A nanobody against a Flavihumibacter DAHP synthase ferredoxin-like domain

The target is a DAHP synthase ferredoxin-like domain-containing protein from Flavihumibacter, possibly just one domain of it. All structures and outcomes here are computed, not measured, and real binding may differ.

Target sequence: MTDYFFYFYAGMETMKFIAVVENKQEIDRIAEALRNMGCTIERILKRTGVISGQSGSRSLRDLAIKGIRSVEPERNVKKL

Starting nanobody: QVQLVESGGGLVQAGGSLRLSCAASGFSTSDSLMRWYRQAPGKEREWVAAIRNLGGNKYYADSVKGRFTISRDNAKNTVYLQMNSLKPEDTAVYYCNVEIGENDDWFSHYWGQGTQVTVSA

The predicted pose of the binder on its target:
Amino acid sequence: MTDYFFYFYAGMETMKFIAVVENKQEIDRIAEALRNMGCTIERILKRTGVISGQSGSRSLRDLAIKGIRSVEPERNVKKL
Amino acid sequence: QVQLVESGGGLVQAGGSLRLSCAASGFSTSDSLMRWYRQAPGKEREWVAAIRNLGGNKYYADSVKGRFTISRDNAKNTVYLQMNSLKPEDTAVYYCNVEIGENDDWFSHYWGQGTQVTVSA
């Protein structure tokens, strides 16, 4: 069975990203900063320091704010 | 079932005002983050404003600060976007979004169907 999830997204498709934070203890604050830039946050993995979501009108370069080690595009469709 | 229904869009001349509504159902709104986005033809989706229900914190994109106000009526489970001093570049379909935490590390997003705002010169 292909991993299958439903992601309703009528007309709102944007670039999916994966961001790795520098300091895992700051992850909630960094996620909130990304939200305030217009990102839609889909997952916060506190143990690994990873935030994933969609960038909206922001480029991935814009998402490399203080506290983020790296931002990369996510090419796969998210799973439920 | 989560549902978001936008209304209040229309045709307005530059300098005018519109008030958009987003009626929400199928979830508790007390700890939710509700947002407005917009998408103009040929452009990517753009975030406009957000409100956290608990605490009432409000956030705006720079392009709309001072002109748009987001607000909420908890009794009606409805979020509003008051748009003043409208400009032709505000022309877009406006979408309501809600972010709901599913567990410790996953968030779901739900979207309405959108409401068209057209601002004529």
């Amino acid at each position: 069975m292909t991993d299958y999830f439903f992601y309703f997204y009528a007309g709102m498709e944007t670039m999916k990203f994966i961001a790795v934070v520098e300091n895992k203890q700051e992850i909630d604050r960094i996620a909130e900063a990304l939200r305030n830039m217009g990102c839609t946050i889909e997952r916060i993995l506190k143990r690994t320091g990873v935030i994933s979501g969609q960038s909206g009108s922001r480029s991935l370069r814009d998402l490399a704010i203080k506290g983020i080690r790296s931002v990369e595009p996510e090419r796969n469709v998210k799973k439920l | 079932q989560v549902q978001l229904v936008e209304s209040g869009g229309g045709l307005v001349q530059a300098g005018g005002s519109l008030r958009l509504s987003c009626a929400a159902s199928g979830f508790s709104t007390s700890d939710s983050l509700m947002r407005w986005y917009r998408q103009a033809p040929g452009k990517e989706r753009e975030w406009v404003a957000a409100i956290r229900n608990l605490g009432g914190n409000k956030y705006y994109a720079d392009s709309v600060k001072g002109r748009f106000t987001i607000s909420r009526d908890n009794a009606k489970n409805t979020v509003y976007l008051q748009m003043n001093s409208l400009k032709p570049e505000d022309t877009a379909v406006y979408y309501c979004n809600v972010e709901i935490g599913e567990n410790d590390d996953w968030f779901s997003h739900y979207w309405g169907q959108g409401t068209q705002v057209t601002v004529s010169a």

Numbering is sequential along each chain. The nanobody's CDR3 lies along a target strand: Asp105 and Phe107 pair backbone to backbone with target Ile44 and Glu42, and His109 hydrogen-bonds to the backbone of target Ile41. On a neighboring helix, target Glu32 and Arg35 form salt bridges with nanobody Arg52 and Glu99, respectively. The nanobody's own Arg35 and Tyr37 hydrogen-bond to the backbone of target Cys39 and Gly38.

Each trial mutates the working design, the best nanobody so far, and is compared with it.

1. Problem: Does the Asp105Tyr, Phe107Tyr variant outperform the starting design at binding? Solution: No, it is predicted to underperform. Both CDR3 tyrosines keep the backbone pairing, and their side chains meet the same target residues as before. The contacts leave the decline unexplained.

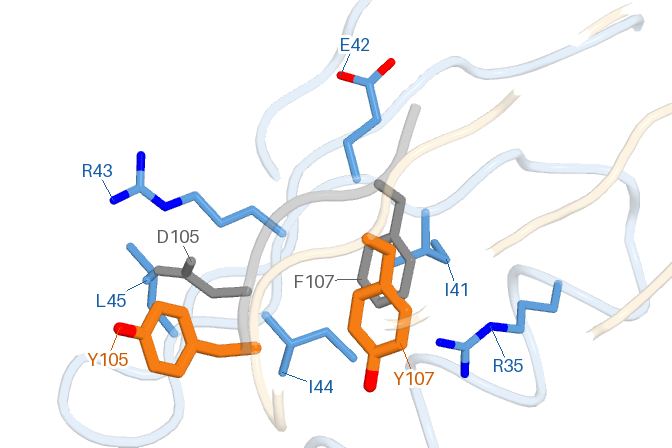
Asp105Tyr and Phe107Tyr beside target Ile41 to Leu45, with old side chains gray, new ones orange and target residues blue. Only one of the repeated predictions is pictured each time, with dashes for its possible hydrogen bonds; only those that persist from model to model count as bonds in the text.

2. Problem: Could Arg35Ile with Tyr59Lys weaken the interaction? Solution: Yes, the prediction is weaker, with no dependable placement on the target. Isoleucine cannot supply the CDR1 arginine's hydrogen bond to target Cys39, and lysine removes the CDR2 ring that rests against target Asn36. Either loss could matter.

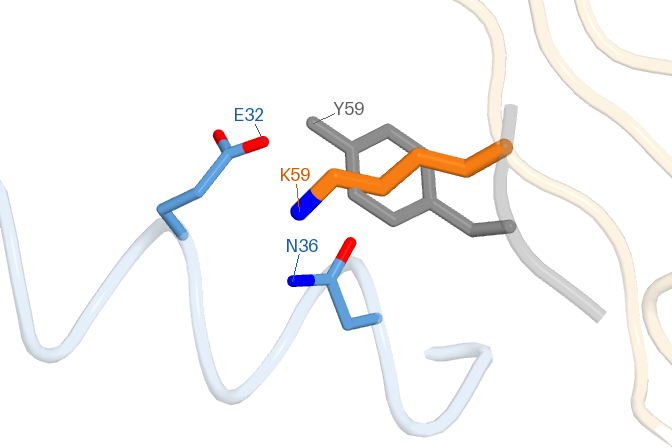
Tyr59Lys near target Glu32 and Asn36.

3. Problem: Is Asp105Glu with Trp106Asn likely to strengthen binding? Solution: Yes, the model expects so. Glu105 keeps its backbone bond and its contact with target Leu45, and the longer residue now also nestles against target Ile44. Where tryptophan only leaned on target Arg43, Asn106 hydrogen-bonds to it, as suits a small polar amide. Either mutation may help, and both enter the working design.

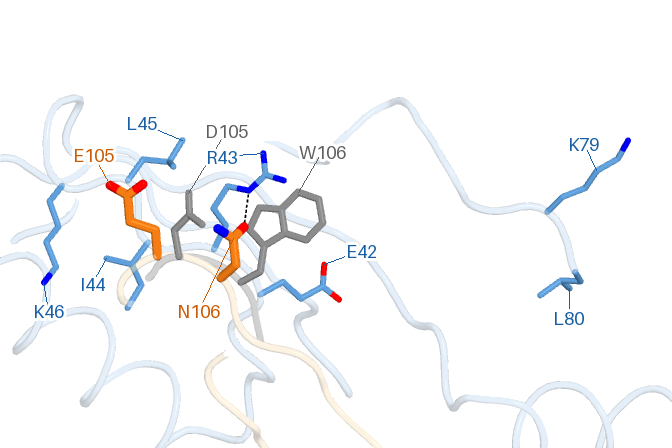
Asp105Glu and Trp106Asn beside target Arg43, Ile44 and Leu45.

4. Problem: Does the Glu105Gln, Phe107Trp variant outperform the working design? Solution: No, its predicted binding is far poorer, and its position is uncertain. Glutamine removes the charge beside target Ile44 and Leu45. Tryptophan may fit badly where phenylalanine lies against target Ile41, Glu42 and Ile44.

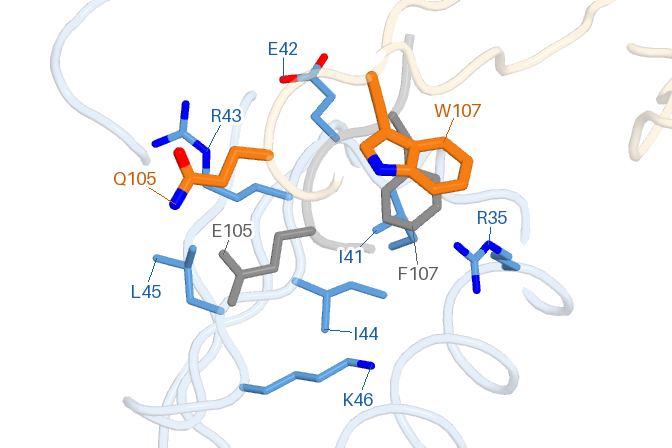
Glu105Gln and Phe107Trp near target Ile41 to Lys46, overlaid on the working design's pose.

5. Problem: Could Arg52Leu, Asn106His and His109Tyr weaken the interaction? Solution: Yes, severely, according to the model, which cannot settle on a complex. Leucine cannot form a salt bridge with target Glu32, and the other mutations replace hydrogen-bond partners of target Arg43 and Ile41. Their separate costs are unknown.

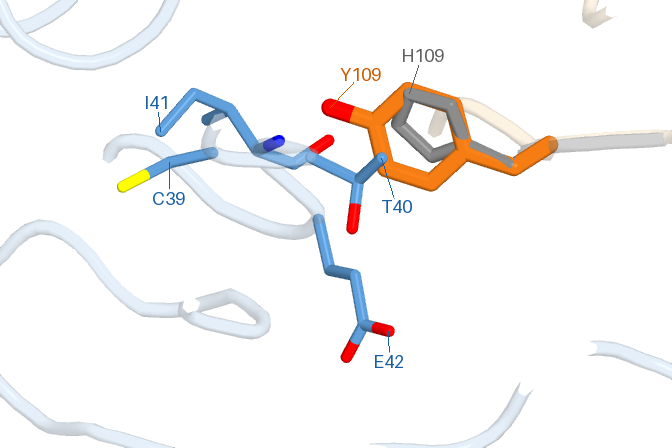
His109Tyr near target Thr40 and Ile41, overlaid on the working design's pose.

6. Problem: Is Glu105Gln with Phe107Ser likely to strengthen binding? Solution: No, much weaker binding is expected, with no clear docking. Serine is probably too small and polar to cover target Ile41 and Ile44. However, trial 4 also carries Glu105Gln, so the lost charge could contribute to both results.

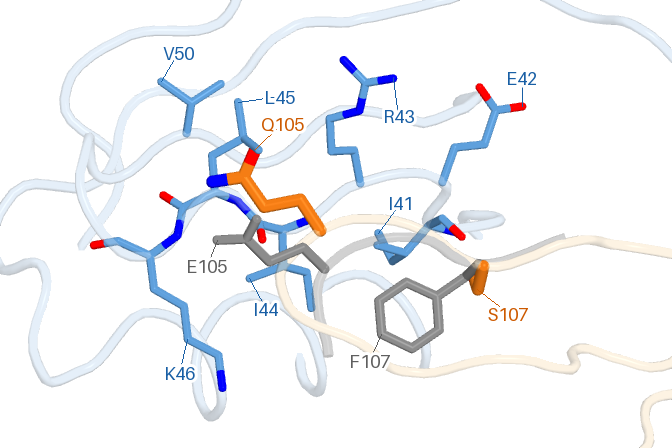
Glu105Gln and Phe107Ser near target Ile41 to Lys46, overlaid on the working design's pose.

7. Problem: Does the Asn106Tyr, Phe107Met variant outperform the working design? Solution: No, it is predicted to fall short. Tyr106 touches target Arg43 without the asparagine's hydrogen bond, and nanobody Glu105 loses its close fit against target Ile44. Flexible Met107 keeps the phenylalanine's partners. Both features gained in trial 3 disappear, which plausibly explains the decline.

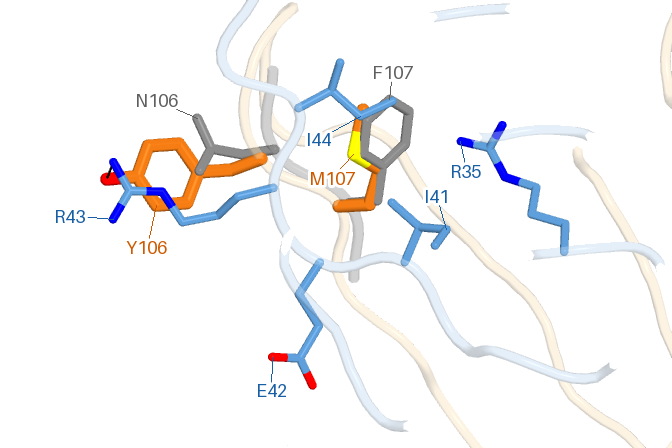
Asn106Tyr and Phe107Met beside target Ile41 to Ile44.

8. Problem: Could Arg35Leu, Glu105Ile and Phe107Ile weaken the interaction? Solution: Yes, the computed loss is large and the binding arrangement unresolved. Leucine gives up the hydrogen bond to target Cys39. The isoleucines branch close to the backbone, which might disturb CDR3's fit along the target strand.

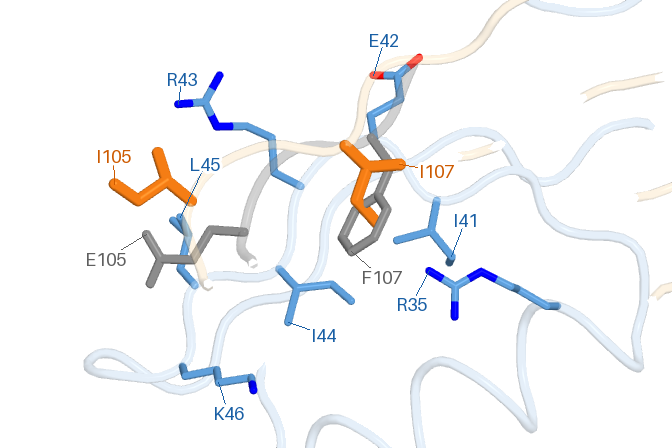
Glu105Ile and Phe107Ile near target Ile41 to Lys46.

9. Problem: Are Asn57Ala, Glu105Asp and Phe107Thr likely to strengthen binding? Solution: No, the model expects it to weaken sharply and gives no trustworthy placement. CDR2's Asn57 has no lasting target contact to lose, and the starting design docks with Asp105. Suspicion therefore falls on small, polar Thr107 facing the target's isoleucines, though it is not tested alone.

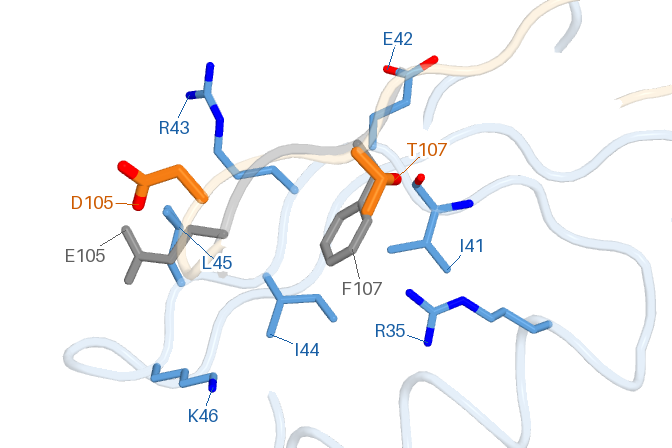
Glu105Asp and Phe107Thr near target Ile41 to Lys46, overlaid on the working design's pose.

10. Problem: Does the Gly55Asp, Lys58Thr variant outperform the working design? Solution: No, they are predicted to perform alike. Neither CDR2 position touches the target consistently, before or after, which probably explains why the shift in charge matters little. The mutations are not kept.

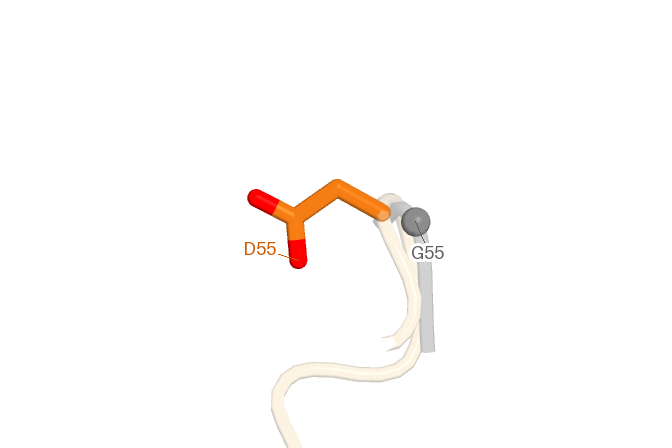
Gly55Asp, with no target residue near enough to draw.

11. Problem: Could Leu33Val with Phe107Leu weaken the interaction? Solution: Yes, markedly in the prediction, which leaves the complex ill-defined. Valine shortens the CDR1 side chain that touches target Arg35. Leucine keeps position 107 hydrophobic but lacks the flat ring, so hydrophobicity alone may not suffice there.

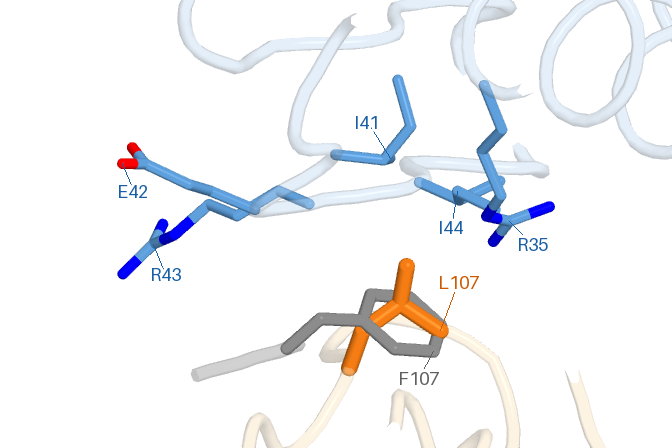
Phe107Leu beside target Ile41 to Ile44.

12. Problem: Is Arg52His with Phe107Trp likely to strengthen binding? Solution: No, it is expected to weaken greatly, and no reliable docking emerges. Histidine, shorter and mostly neutral, is a poor replacement for arginine opposite target Glu32. Tryptophan again adds bulk against the target strand.

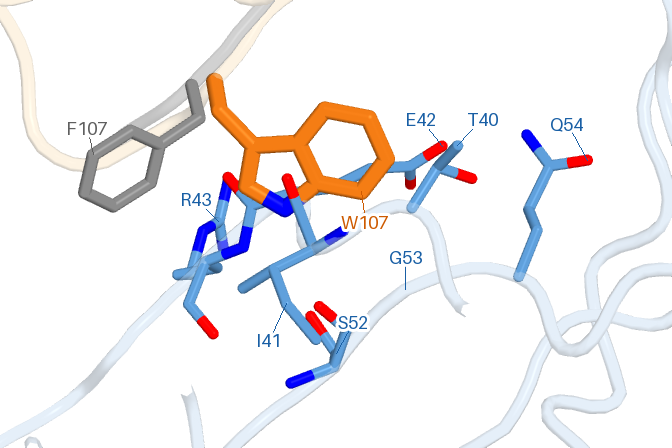
Phe107Trp near target Thr40 to Arg43, overlaid on the working design's pose.

13. Problem: Does the Thr29Ile, Leu33Arg, Asn57Thr variant outperform the working design? Solution: Yes, it is predicted to bind better. Arg33 preserves the leucine's contact with target Arg35 and adds a salt bridge to target Glu32. It brings positive charge near target Arg35, but nanobody Arg52 no longer does, and framework Gln113 now meets target Phe8. Positions 29 and 57 make no regular target contact, so the salt bridge is the likeliest, though unproven, cause. All three mutations join the working design.

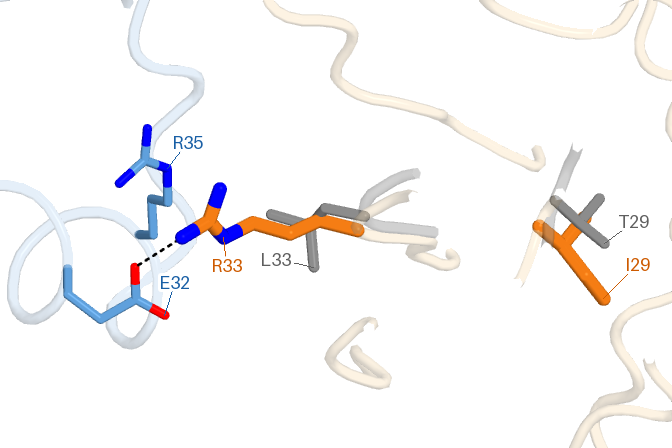
Thr29Ile and Leu33Arg, shown with target Glu32 and Arg35.

14. Problem: Could Arg35Gln with Phe107Trp weaken the interaction? Solution: Yes, predicted binding drops steeply and the nanobody's position is in doubt. Glutamine can donate hydrogen bonds but may be too short to reach target Cys39. Tryptophan at 107 accompanies a large decline with each different partner, suggesting a cost of its own.

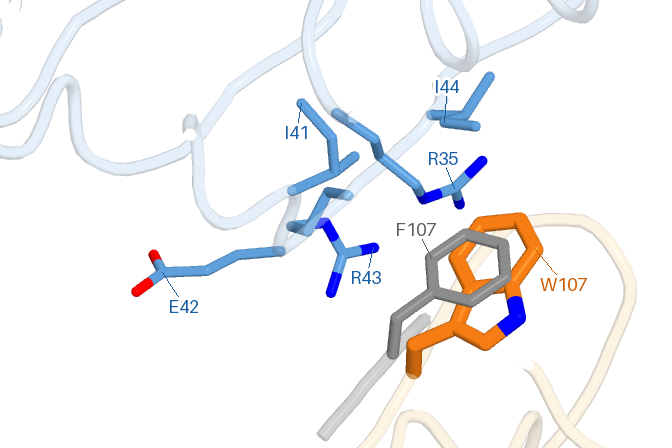
Phe107Trp beside target Ile41 to Ile44.

15. Problem: Are Arg35Glu, Glu99Gln and His109Tyr likely to strengthen binding? Solution: No, the model expects far weaker binding and finds no convincing complex. Glutamate cannot donate a hydrogen bond to the Cys39 backbone of the target, and neutral Gln99 forfeits CDR3's salt bridge with target Arg35. Tyrosine may also crowd target Thr40 and Ile41.

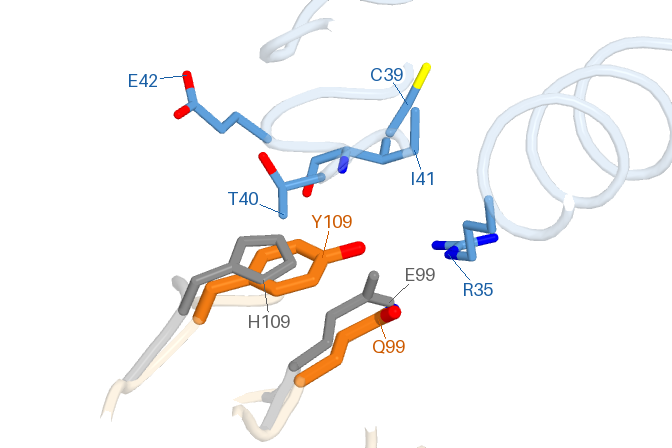
Glu99Gln and His109Tyr near target Arg35, Thr40 and Ile41, overlaid on the working design's pose.

16. Problem: Does the Arg35Thr, Tyr59Trp, Phe107Val variant outperform the working design? Solution: No, it is predicted to do far worse, without a settled binding mode. Threonine probably cannot reach target Cys39, tryptophan enlarges the ring beside target Asn36, and valine offers the target strand less surface. No single cause can be separated out.

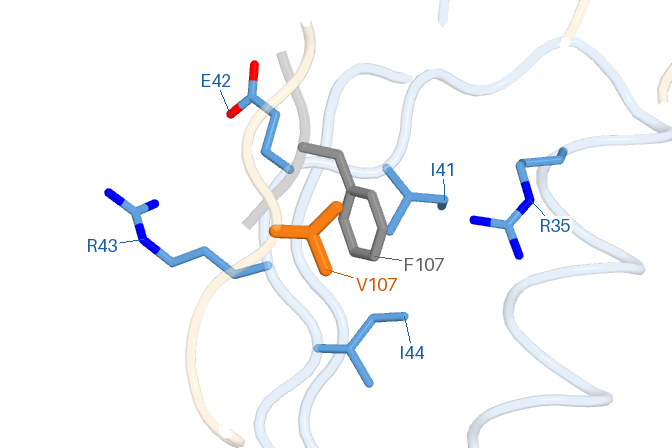
Phe107Val beside target Ile41 to Ile44.

The best design is that of trial 13, carrying Thr29Ile, Leu33Arg, Asn57Thr, Asp105Glu and Trp106Asn. It is predicted to bind far better than the starting nanobody, with a confidently modelled interface.

Final nanobody: QVQLVESGGGLVQAGGSLRLSCAASGFSISDSRMRWYRQAPGKEREWVAAIRNLGGTKYYADSVKGRFTISRDNAKNTVYLQMNSLKPEDTAVYYCNVEIGENDENFSHYWGQGTQVTVSA

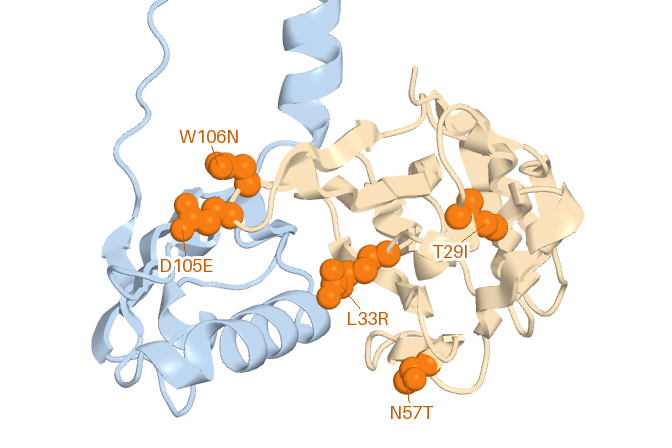
The final complex, with the target pale blue, the nanobody pale orange and side chains that differ from the start as orange spheres.

The predictions favor a CDR3 paired with the target strand: glutamate at 105 beside target Ile44 and Leu45, asparagine at 106 for target Arg43, phenylalanine at 107 over target Ile41 and Ile44, and histidine at 109 by target Thr40. On the helix, they favor arginines at 33 and 52 for target Glu32, glutamate at 99 for target Arg35, and tyrosine at 59 against target Asn36. Nanobody Arg35 and Tyr37 bond to the target's loop backbone, while framework Arg45, Tyr95, Trp111 and Gln113 cover the patch around target Phe8 and Met12.

The predictions argue against replacing nanobody Phe107 or Arg35, or removing the charges at 52 and 99. Every such variant fares worse, although each also carries other mutations, so these preferences remain inferences.